# Antibody replacements against ribosomal protein eL14

Our target is large ribosomal subunit protein eL14 from Sulfolobus acidocaldarius.

Target sequence: MPAIEIGRICVKTRGREAGKKCVIVDIIDSNFVLVTGPKEINGVKRRRVNILHIEPTDKKVEINKGATDQEVKQAIEQSGLTDFIKEAVKPKIPVI

Starting antibody Fv, numbered sequentially along each chain: VH: EVTLKESGPALVKPTQTLTLTCTFSGFSLETNSDGIGWIRQPPGKALEWLANIYGDIYDDYNPSLKNRLTISKDTSKNQVVLTMTNMDPVDTATYYCARIKGDSFDVWGQGTMVTVSS VL: DIQMTQSPSSLSASVGDRVTITCLASEDVRLPAAWYQQKPGKAPKLLIYANDKLQSGVPSRFSGSGSGTDYTLTISSLQPEDFATYYCQQEDDGVFTFGGGTKVEIK

The two are predicted to dock like this:
């Protein structure tokens, strides 16, 4: 089972961005992480997100804690994962 | 005990910039996902969210007002400041600051009434 | 942005009645709602968060639920101190949205 960690690519499961992918750039506390698409890649803005509203994928990128959107974009490109992040997943998570 | 208190002018003229300060105590913005938000309420009308700021320096704005709002903090003074440009009589309202915990506002200030008139 | 349509806009009920207030989200986004009580001249007070969790100090006659686009606040036995306006609220990607409010009056 993939870990919630810096650099992990996740799928957002709730809200209007449900099905879109994001990268964890910081762990704020036990309930919240900071994520980004980044916006330039798939429109997902840099925001805090409830850990219960994301699902980790088996893919990650190499970034440092607090990486900028530019650094995340570069890491995604260097890993060949641009198309993976752009491809949305239909949400299958039931309502709360 | 968590408290918040709004301060600022009671009267603003149209086109002026409103500056409101929220002074808080009993919690810190520095170590978790807690935040402070601003909400306004015109007399007899519904609540309208304006902006949030969190301890990790992330902020969010109501999209319909985004170009008029700026939120900032001074954690050494336990203060959050909201500015709203180009005030109009329709902006007459009670302005509240409130603590954000999770996805909700769990503690509110008493509010400060701001009247915008010529 | 998600819109929250609250109904009814007002209601009258007797002490002891069961009261139900509804919010409808404009999209099925599967996010929880919060509920607030506001008495005249006072700041709002959080009652329910995460659909169905009572805030500390809130009487157990208040309950909440959410399914699909529908969210409800229920007061199982209305008390005289429950005269107030009630608001629902949802957060999505940093944007907070309130319903239009429901004024509860006692006959």
């Amino acid at each position: 089972m993939p870990a919630i960690e810096i650099g992990r690519i996740c799928v957002k499961t709730r809200g209007r961005e449900a099905g879109k992918k994001c990268v964890i750039v910081d762990i704020i506390d036990s309930n919240f992480v900071l994520v980004t698409g980044p916006k330039e890649i798939n429109g997902v803005k840099r925001r805090r997100v409830n850990i219960l509203h994301i699902e980790p994928t088996d893919k990650k990128v190499e970034i440092n804690k607090g990486a900028t959107d530019q650094e995340v974009k570069q890491a995604i490109e260097q890993s060949g994962l641009t198309d993976f992040i752009k491809e949305a997943v239909k949400p299958k998570i039931p309502v709360i | 005990e968590v408290t918040l208190k709004e301060s600022g002018p009671a009267l603003v003229k149209p086109t002026q910039t409103l500056t409101l300060t929220c002074t808080f105590s009993g919690f810190s913005l520095e170590t978790n996902s807690d935040g402070i938000g601003w909400i306004r309420q015109p007399p007899g009308k519904a609540l309208e969210w304006l902006a949030n700021i969190y301890g990790d320096i992330y902020d969010d704005y109501n999209p319909s007002l985004k170009n008029r709002l700026t939120i900032s903090k001074d954690t050494s003074k336990n203060q959050v400041v909201l500015t709203m440009t180009n005030m109009d009589p329709v902006d007459t309202a009670t302005y509240y600051c409130a603590r954000i915990k999770g996805d909700s506002f769990d503690v509110w200030g008493q509010g400060t009434m701001v009247t915008v008139s010529s | 942005d998600i819109q929250m349509t609250q109904s009814p806009s007002s209601l009258s009920a007797s002490v002891g009645d069961r009261v139900t207030i509804t919010c409808l989200a404009s999209e099925d986004v599967r996010l929880p709602a919060a509920w607030y009580q506001q008495k005249p001249g006072k700041a709002p007070k959080l009652l329910i968060y995460a659909n169905d969790k009572l805030q500390s100090g809130v009487p157990s006659r208040f309950s909440g639920s959410g399914s699909g686009t529908d969210y409800t606040l229920t007061i199982s036995s209305l008390q005289p101190e429950d005269f107030a306006t009630y608001y629902c609220q949802q957060e999505d990607d940093g944007v907070f949205t309130f319903g239009g409010g429901t004024k509860v009056e006692i006959k």

Every structure and outcome here is a computed prediction, untested by experiment.

## Heavy Y54F

We begin with heavy Tyr54, which lies against target Arg48 and hydrogen bonds to it. The replacement Y54F removes its hydroxyl.

Following Y54F, the complex shows improved predicted binding, and this mutant becomes the parent, the design we build on. The ring stays against Arg48 without the hydrogen bond. That suggests the ring is the useful part, though the contacts don't explain the gain.

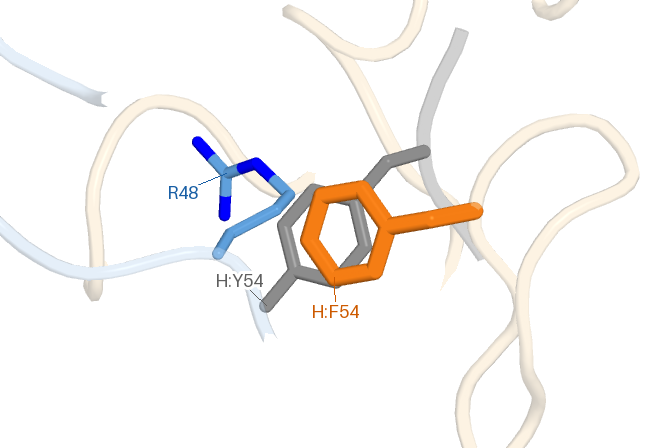
Heavy Y54F beside target Arg48, with the old side chain gray, the new one orange and the target blue. Throughout, dashed lines are the polar contacts of just the one model drawn; some don't hold up in repeat predictions, and the text doesn't count them.

## Heavy N32R and light P32L

Now take N32R and P32L together. Heavy Asn32 touches target Ile28 and makes a backbone hydrogen bond to target Arg48, while light Pro32 rests on target His53.

Against the parent, the predicted advantage goes to the parent, by a wide margin. The antibody shifts. Heavy Arg32 pairs with target Asp26 but sits near the positive target Lys65, and light Leu32 finds no lasting contact. Either replacement could be responsible.

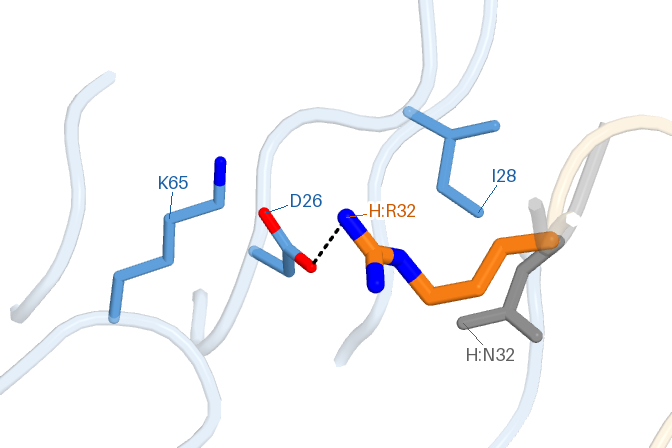
Heavy N32R with target Asp26, Ile28 and Lys65.

## Heavy D103T

In CDR-H3, heavy Asp103 only grazes target Phe32. D103T takes away its charge.

Predicted affinity is essentially unaltered, so we keep the parent. Threonine grazes Phe32 too, and the position probably lies too near the edge for this swap to matter.

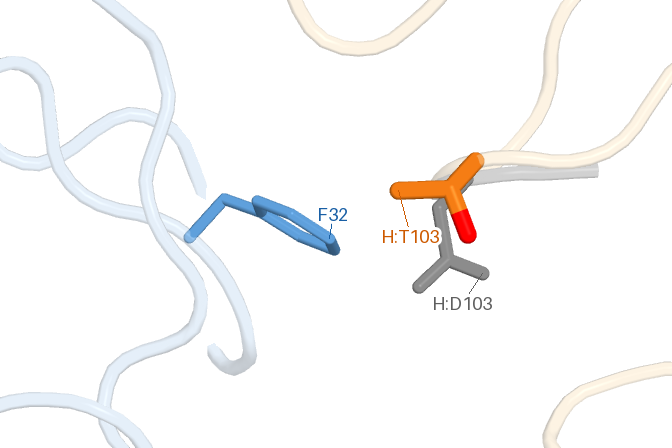
Heavy D103T beside target Phe32.

## Light V29G

Light Val29, in CDR-L1, leans on target Gly15 and Arg16, and bonds to Gly15 backbone to backbone. V29G removes the side chain.

After V29G, modelled binding is about the same, and the parent stays. The packing disappears but the hydrogen bond survives, so the backbone seems to matter more than the side chain.

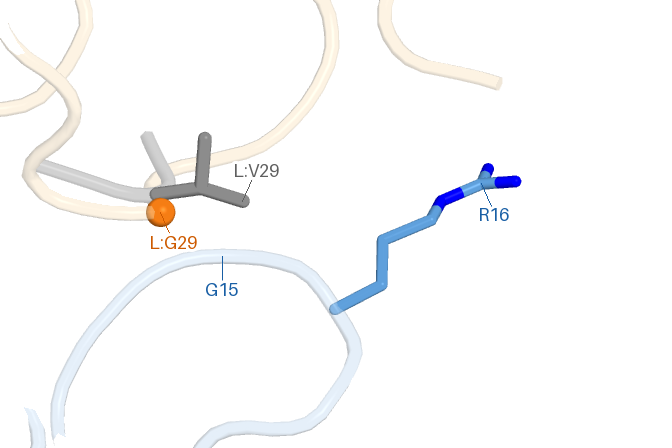
Light V29G with target Gly15 and Arg16.

## Heavy N32G and light V29I

Suppose we enlarge that valine beside target Gly15 and Arg16 with V29I, while N32G strips away the heavy Asn32 side chain that touches target Ile28.

Mutant versus parent, the prediction is a tie, and we take neither replacement. Heavy Gly32 loses Ile28, and light Ile29 packs against Gly15 alone. Both keep their backbone hydrogen bonds, which may explain the tolerance, although opposing effects could also cancel.

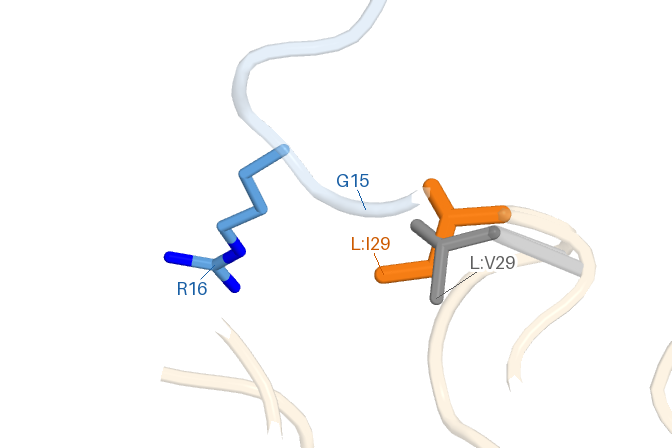
Light V29I with target Gly15 and Arg16.

## Heavy D60Y and light R30G

Heavy Asp60 forms a salt bridge with target Arg47. Light Arg30 bonds to the backbone of target Thr13 and lies along target Arg14, despite their like charges. D60Y and R30G make both antibody positions neutral.

For this pair, predicted affinity is compromised, and the parent stands. Heavy Tyr60 meets target Arg47 and the Arg48 backbone, contacts that heavy Tyr58 gives up. Light Gly30 keeps only a backbone bond to Arg14. This mutant alone cannot tell us which loss matters.

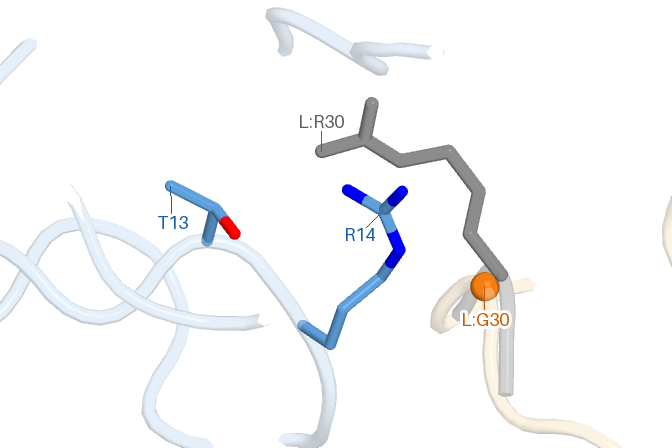
Light R30G with target Thr13 and Arg14.

## Light E27D

Light Glu27 makes a salt bridge with target Arg16, and E27D shortens it by one carbon.

Following E27D, the complex shows practically unchanged predicted binding, so we stay with glutamate. Aspartate still bridges to Arg16 and also packs against it. Presumably the flexible arginine can meet either acid.

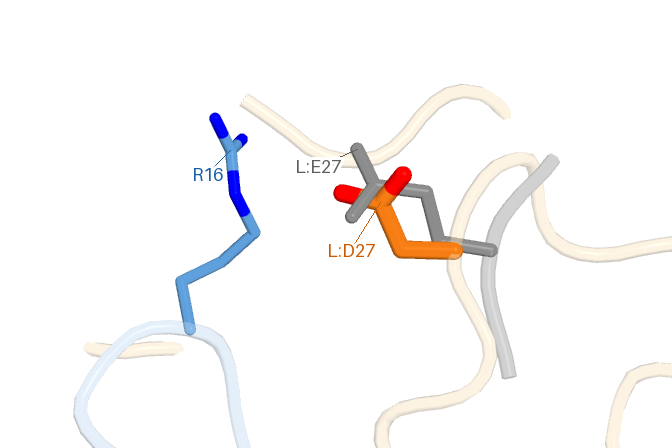
Light E27D beside target Arg16.

## Light R30E and L31T

R30E reverses the charge of light Arg30, next to target Thr13 and Arg14. With it, L31T puts a small polar residue in place of light Leu31, which covers target Arg14 and Gly15.

Set against the parent, this mutant is at a large disadvantage in computed binding, and we drop it. You might expect glutamate to pair with Arg14, but it hardly reaches it. The antibody repositions, and light Thr31 meets target His53. The loop's fit seems to count for more than simple charge matching, though we cannot separate the replacements.

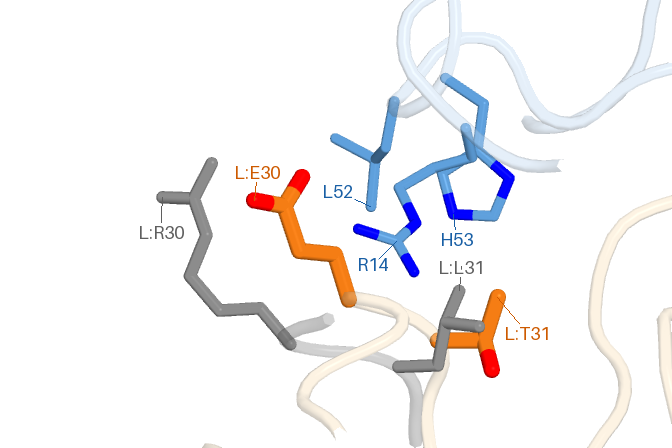
Light R30E and L31T with target Arg14, Leu52 and His53, the old binder overlaid on the new pose.

## Heavy Y58F

Heavy Tyr58, in CDR-H2, lies across target Arg46, Arg47 and Arg48 and hydrogen bonds to the Arg48 backbone. Y58F removes its hydroxyl.

Expected affinity is effectively unaltered, and the parent remains. Phenylalanine loses the bond and settles against target Lys45 and Arg46, while heavy Asp56 gains a salt bridge to Arg46. The new contacts may offset the old.

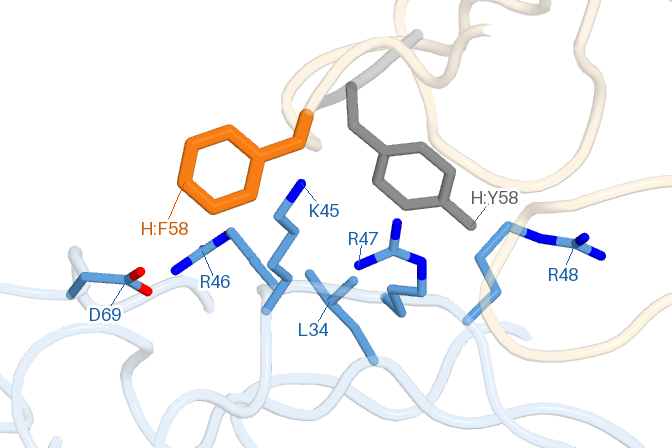
Heavy Y58F among target Leu34, Lys45, Arg46, Arg47, Arg48 and Asp69.

## Heavy Y58L

What about taking the whole ring off those target arginines? Y58L turns heavy Tyr58 into leucine.

With Y58L, the complex shows slightly improved predicted binding, and this is our new parent. Leucine merely brushes target Arg47. Apparently neither ring nor hydroxyl is required, but the contacts leave the small gain unexplained.

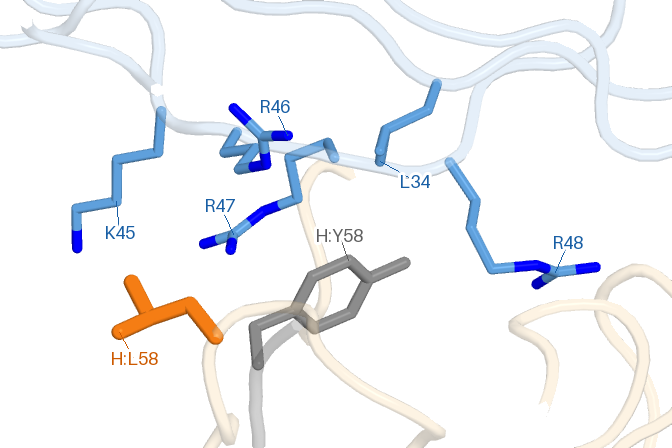
Heavy Y58L among target Leu34, Lys45, Arg46, Arg47 and Arg48.

## Light P32S

We return to light Pro32, resting on target His53, and make P32S by itself.

In predicted binding, the advantage goes to the parent, which we keep. The pose moves, and serine only skims target Arg14, Asn50 and His53. Proline's rigid ring probably helps position CDR-L1, an idea that also fits the shift in the mutant containing P32L.

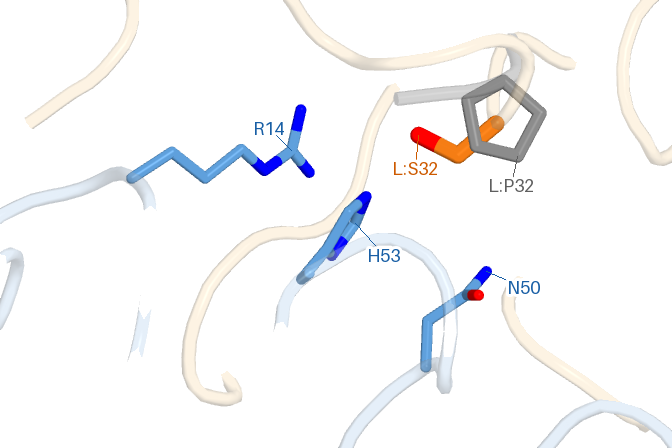
Light P32S with target Arg14, Asn50 and His53, the old binder overlaid on the new pose.

## Heavy D60Y

Here D60Y comes alone, replacing heavy Asp60 and its salt bridge to target Arg47.

Predicted affinity comes out about unaltered, so aspartate stays. Tyrosine packs against Arg47, plausibly making up for the lost charge pair. That points toward light R30G as the trouble in the earlier combination, although the parent has changed since then.

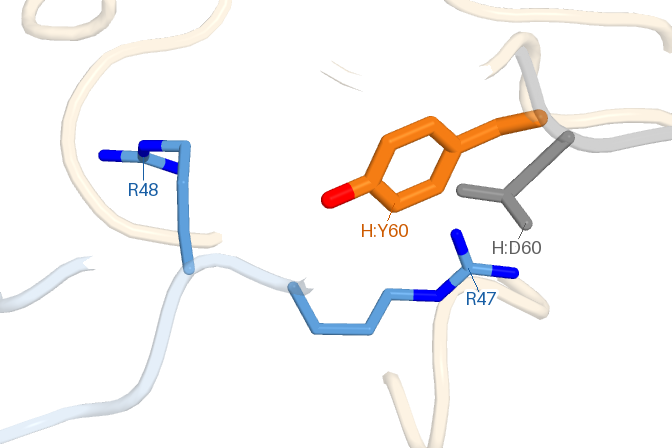
Heavy D60Y with target Arg47 and Arg48.

## Light G94D

Light Gly94, in CDR-L3, makes only glancing contact with target Arg47. G94D brings an acid to this basic patch.

Following G94D, modelled binding is much the same, and we retain glycine. Aspartate does form a salt bridge with target Arg48, but the cost of pulling water off both charges may cancel the benefit.

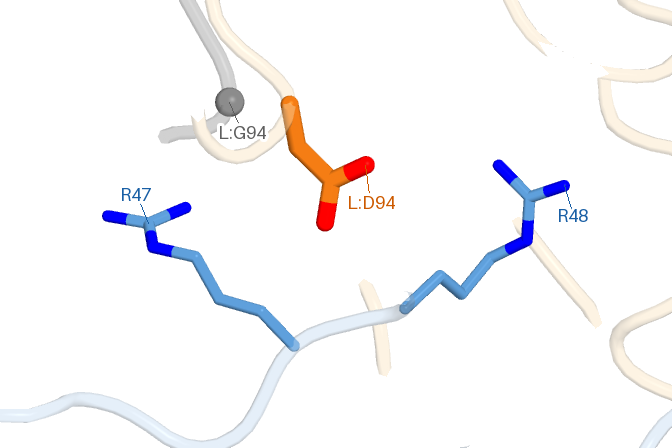
Light G94D with target Arg47 and Arg48.

## Heavy N32L and light D52N

In this parent, heavy Asn32 touches target Ile28 and Arg48, while light Asp52 has no stable contact with the target. N32L makes the former hydrophobic, and D52N neutralizes the latter.

Against the parent, the predicted advantage goes to the mutant, and both replacements carry forward. Heavy Leu32 keeps the backbone bond to Arg48 and nestles against target Ile28 and Leu34. Heavy Leu58 takes over from heavy Ile57 on Leu34 and Arg48. Light Asn52 still has no steady partner, so hydrophobic packing is the likelier explanation, though neither replacement is isolated.

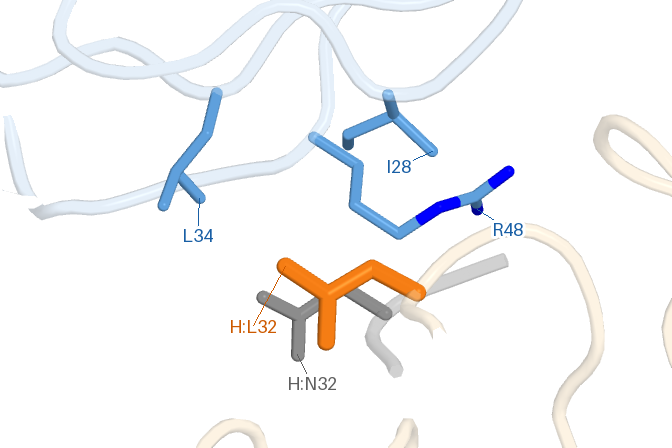
Heavy N32L with target Ile28, Leu34 and Arg48.

## Heavy L32A

L32A trims heavy Leu32, which spans target Ile28 and Leu34, to a methyl group.

Computed affinity is compromised, and we keep leucine. Alanine holds Ile28 and the backbone bond to target Arg48 but loses Leu34, and some light chain contacts slip too. This supports the idea that leucine's reach across the hydrophobic patch is useful.

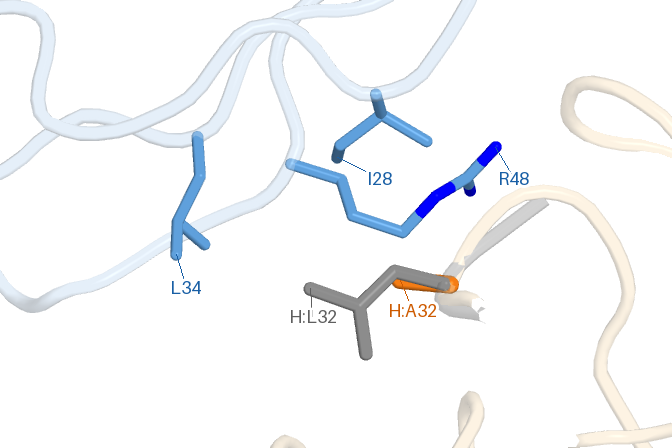
Heavy L32A with target Ile28, Leu34 and Arg48.

## Heavy N32L, Y54F and Y58L with light D52N

The best design overall carries these four replacements. It is predicted to bind far better than the starting antibody, with a confidently modelled interface.

Final sequence: VH: EVTLKESGPALVKPTQTLTLTCTFSGFSLETLSDGIGWIRQPPGKALEWLANIFGDILDDYNPSLKNRLTISKDTSKNQVVLTMTNMDPVDTATYYCARIKGDSFDVWGQGTMVTVSS VL: DIQMTQSPSSLSASVGDRVTITCLASEDVRLPAAWYQQKPGKAPKLLIYANNKLQSGVPSRFSGSGSGTDYTLTISSLQPEDFATYYCQQEDDGVFTFGGGTKVEIK

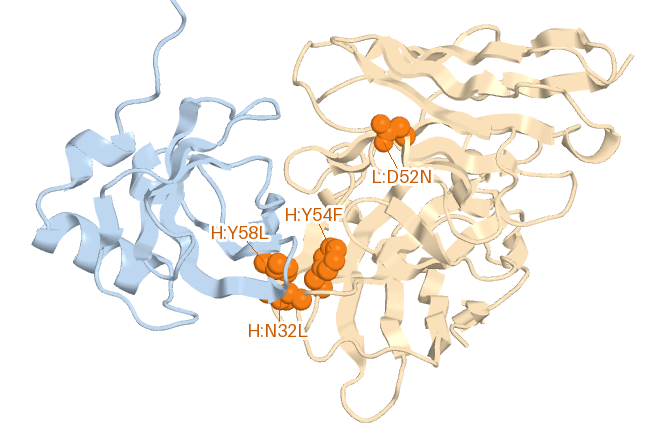
The whole final complex, with the target pale blue, the binder pale orange and side chains that differ from the start as orange spheres.

So what does this target want? On the heavy chain, the predictions favor nonpolar packing around target Ile28, Leu34 and Arg48: leucine at 32, phenylalanine at 54 and, by a little, leucine at 58. The backbones of heavy Leu32 and Gly102 hydrogen bond to Arg48, and heavy position 60 can meet target Arg47 with aspartate or tyrosine.

On the light chain, they favor keeping Arg30, Leu31 and Pro32 against target Thr13 through Gly15 and His53. Light position 27 accepts either acid opposite target Arg16, and light position 29 appears to work mainly through its backbone. Light Asp92 bonds to the Arg16 backbone and light Asp93 pairs with target Lys12, though neither aspartate is varied here.

The predictions argue against shrinking heavy Leu32 or giving up light Pro32 and, on evidence from paired replacements only, against arginine at heavy 32 or disturbing light Arg30 and Leu31. Although the site is rich in arginine, an added acid brings no predicted gain in these mutants. The favored design fills the hydrophobic patch and leaves CDR-L1 intact.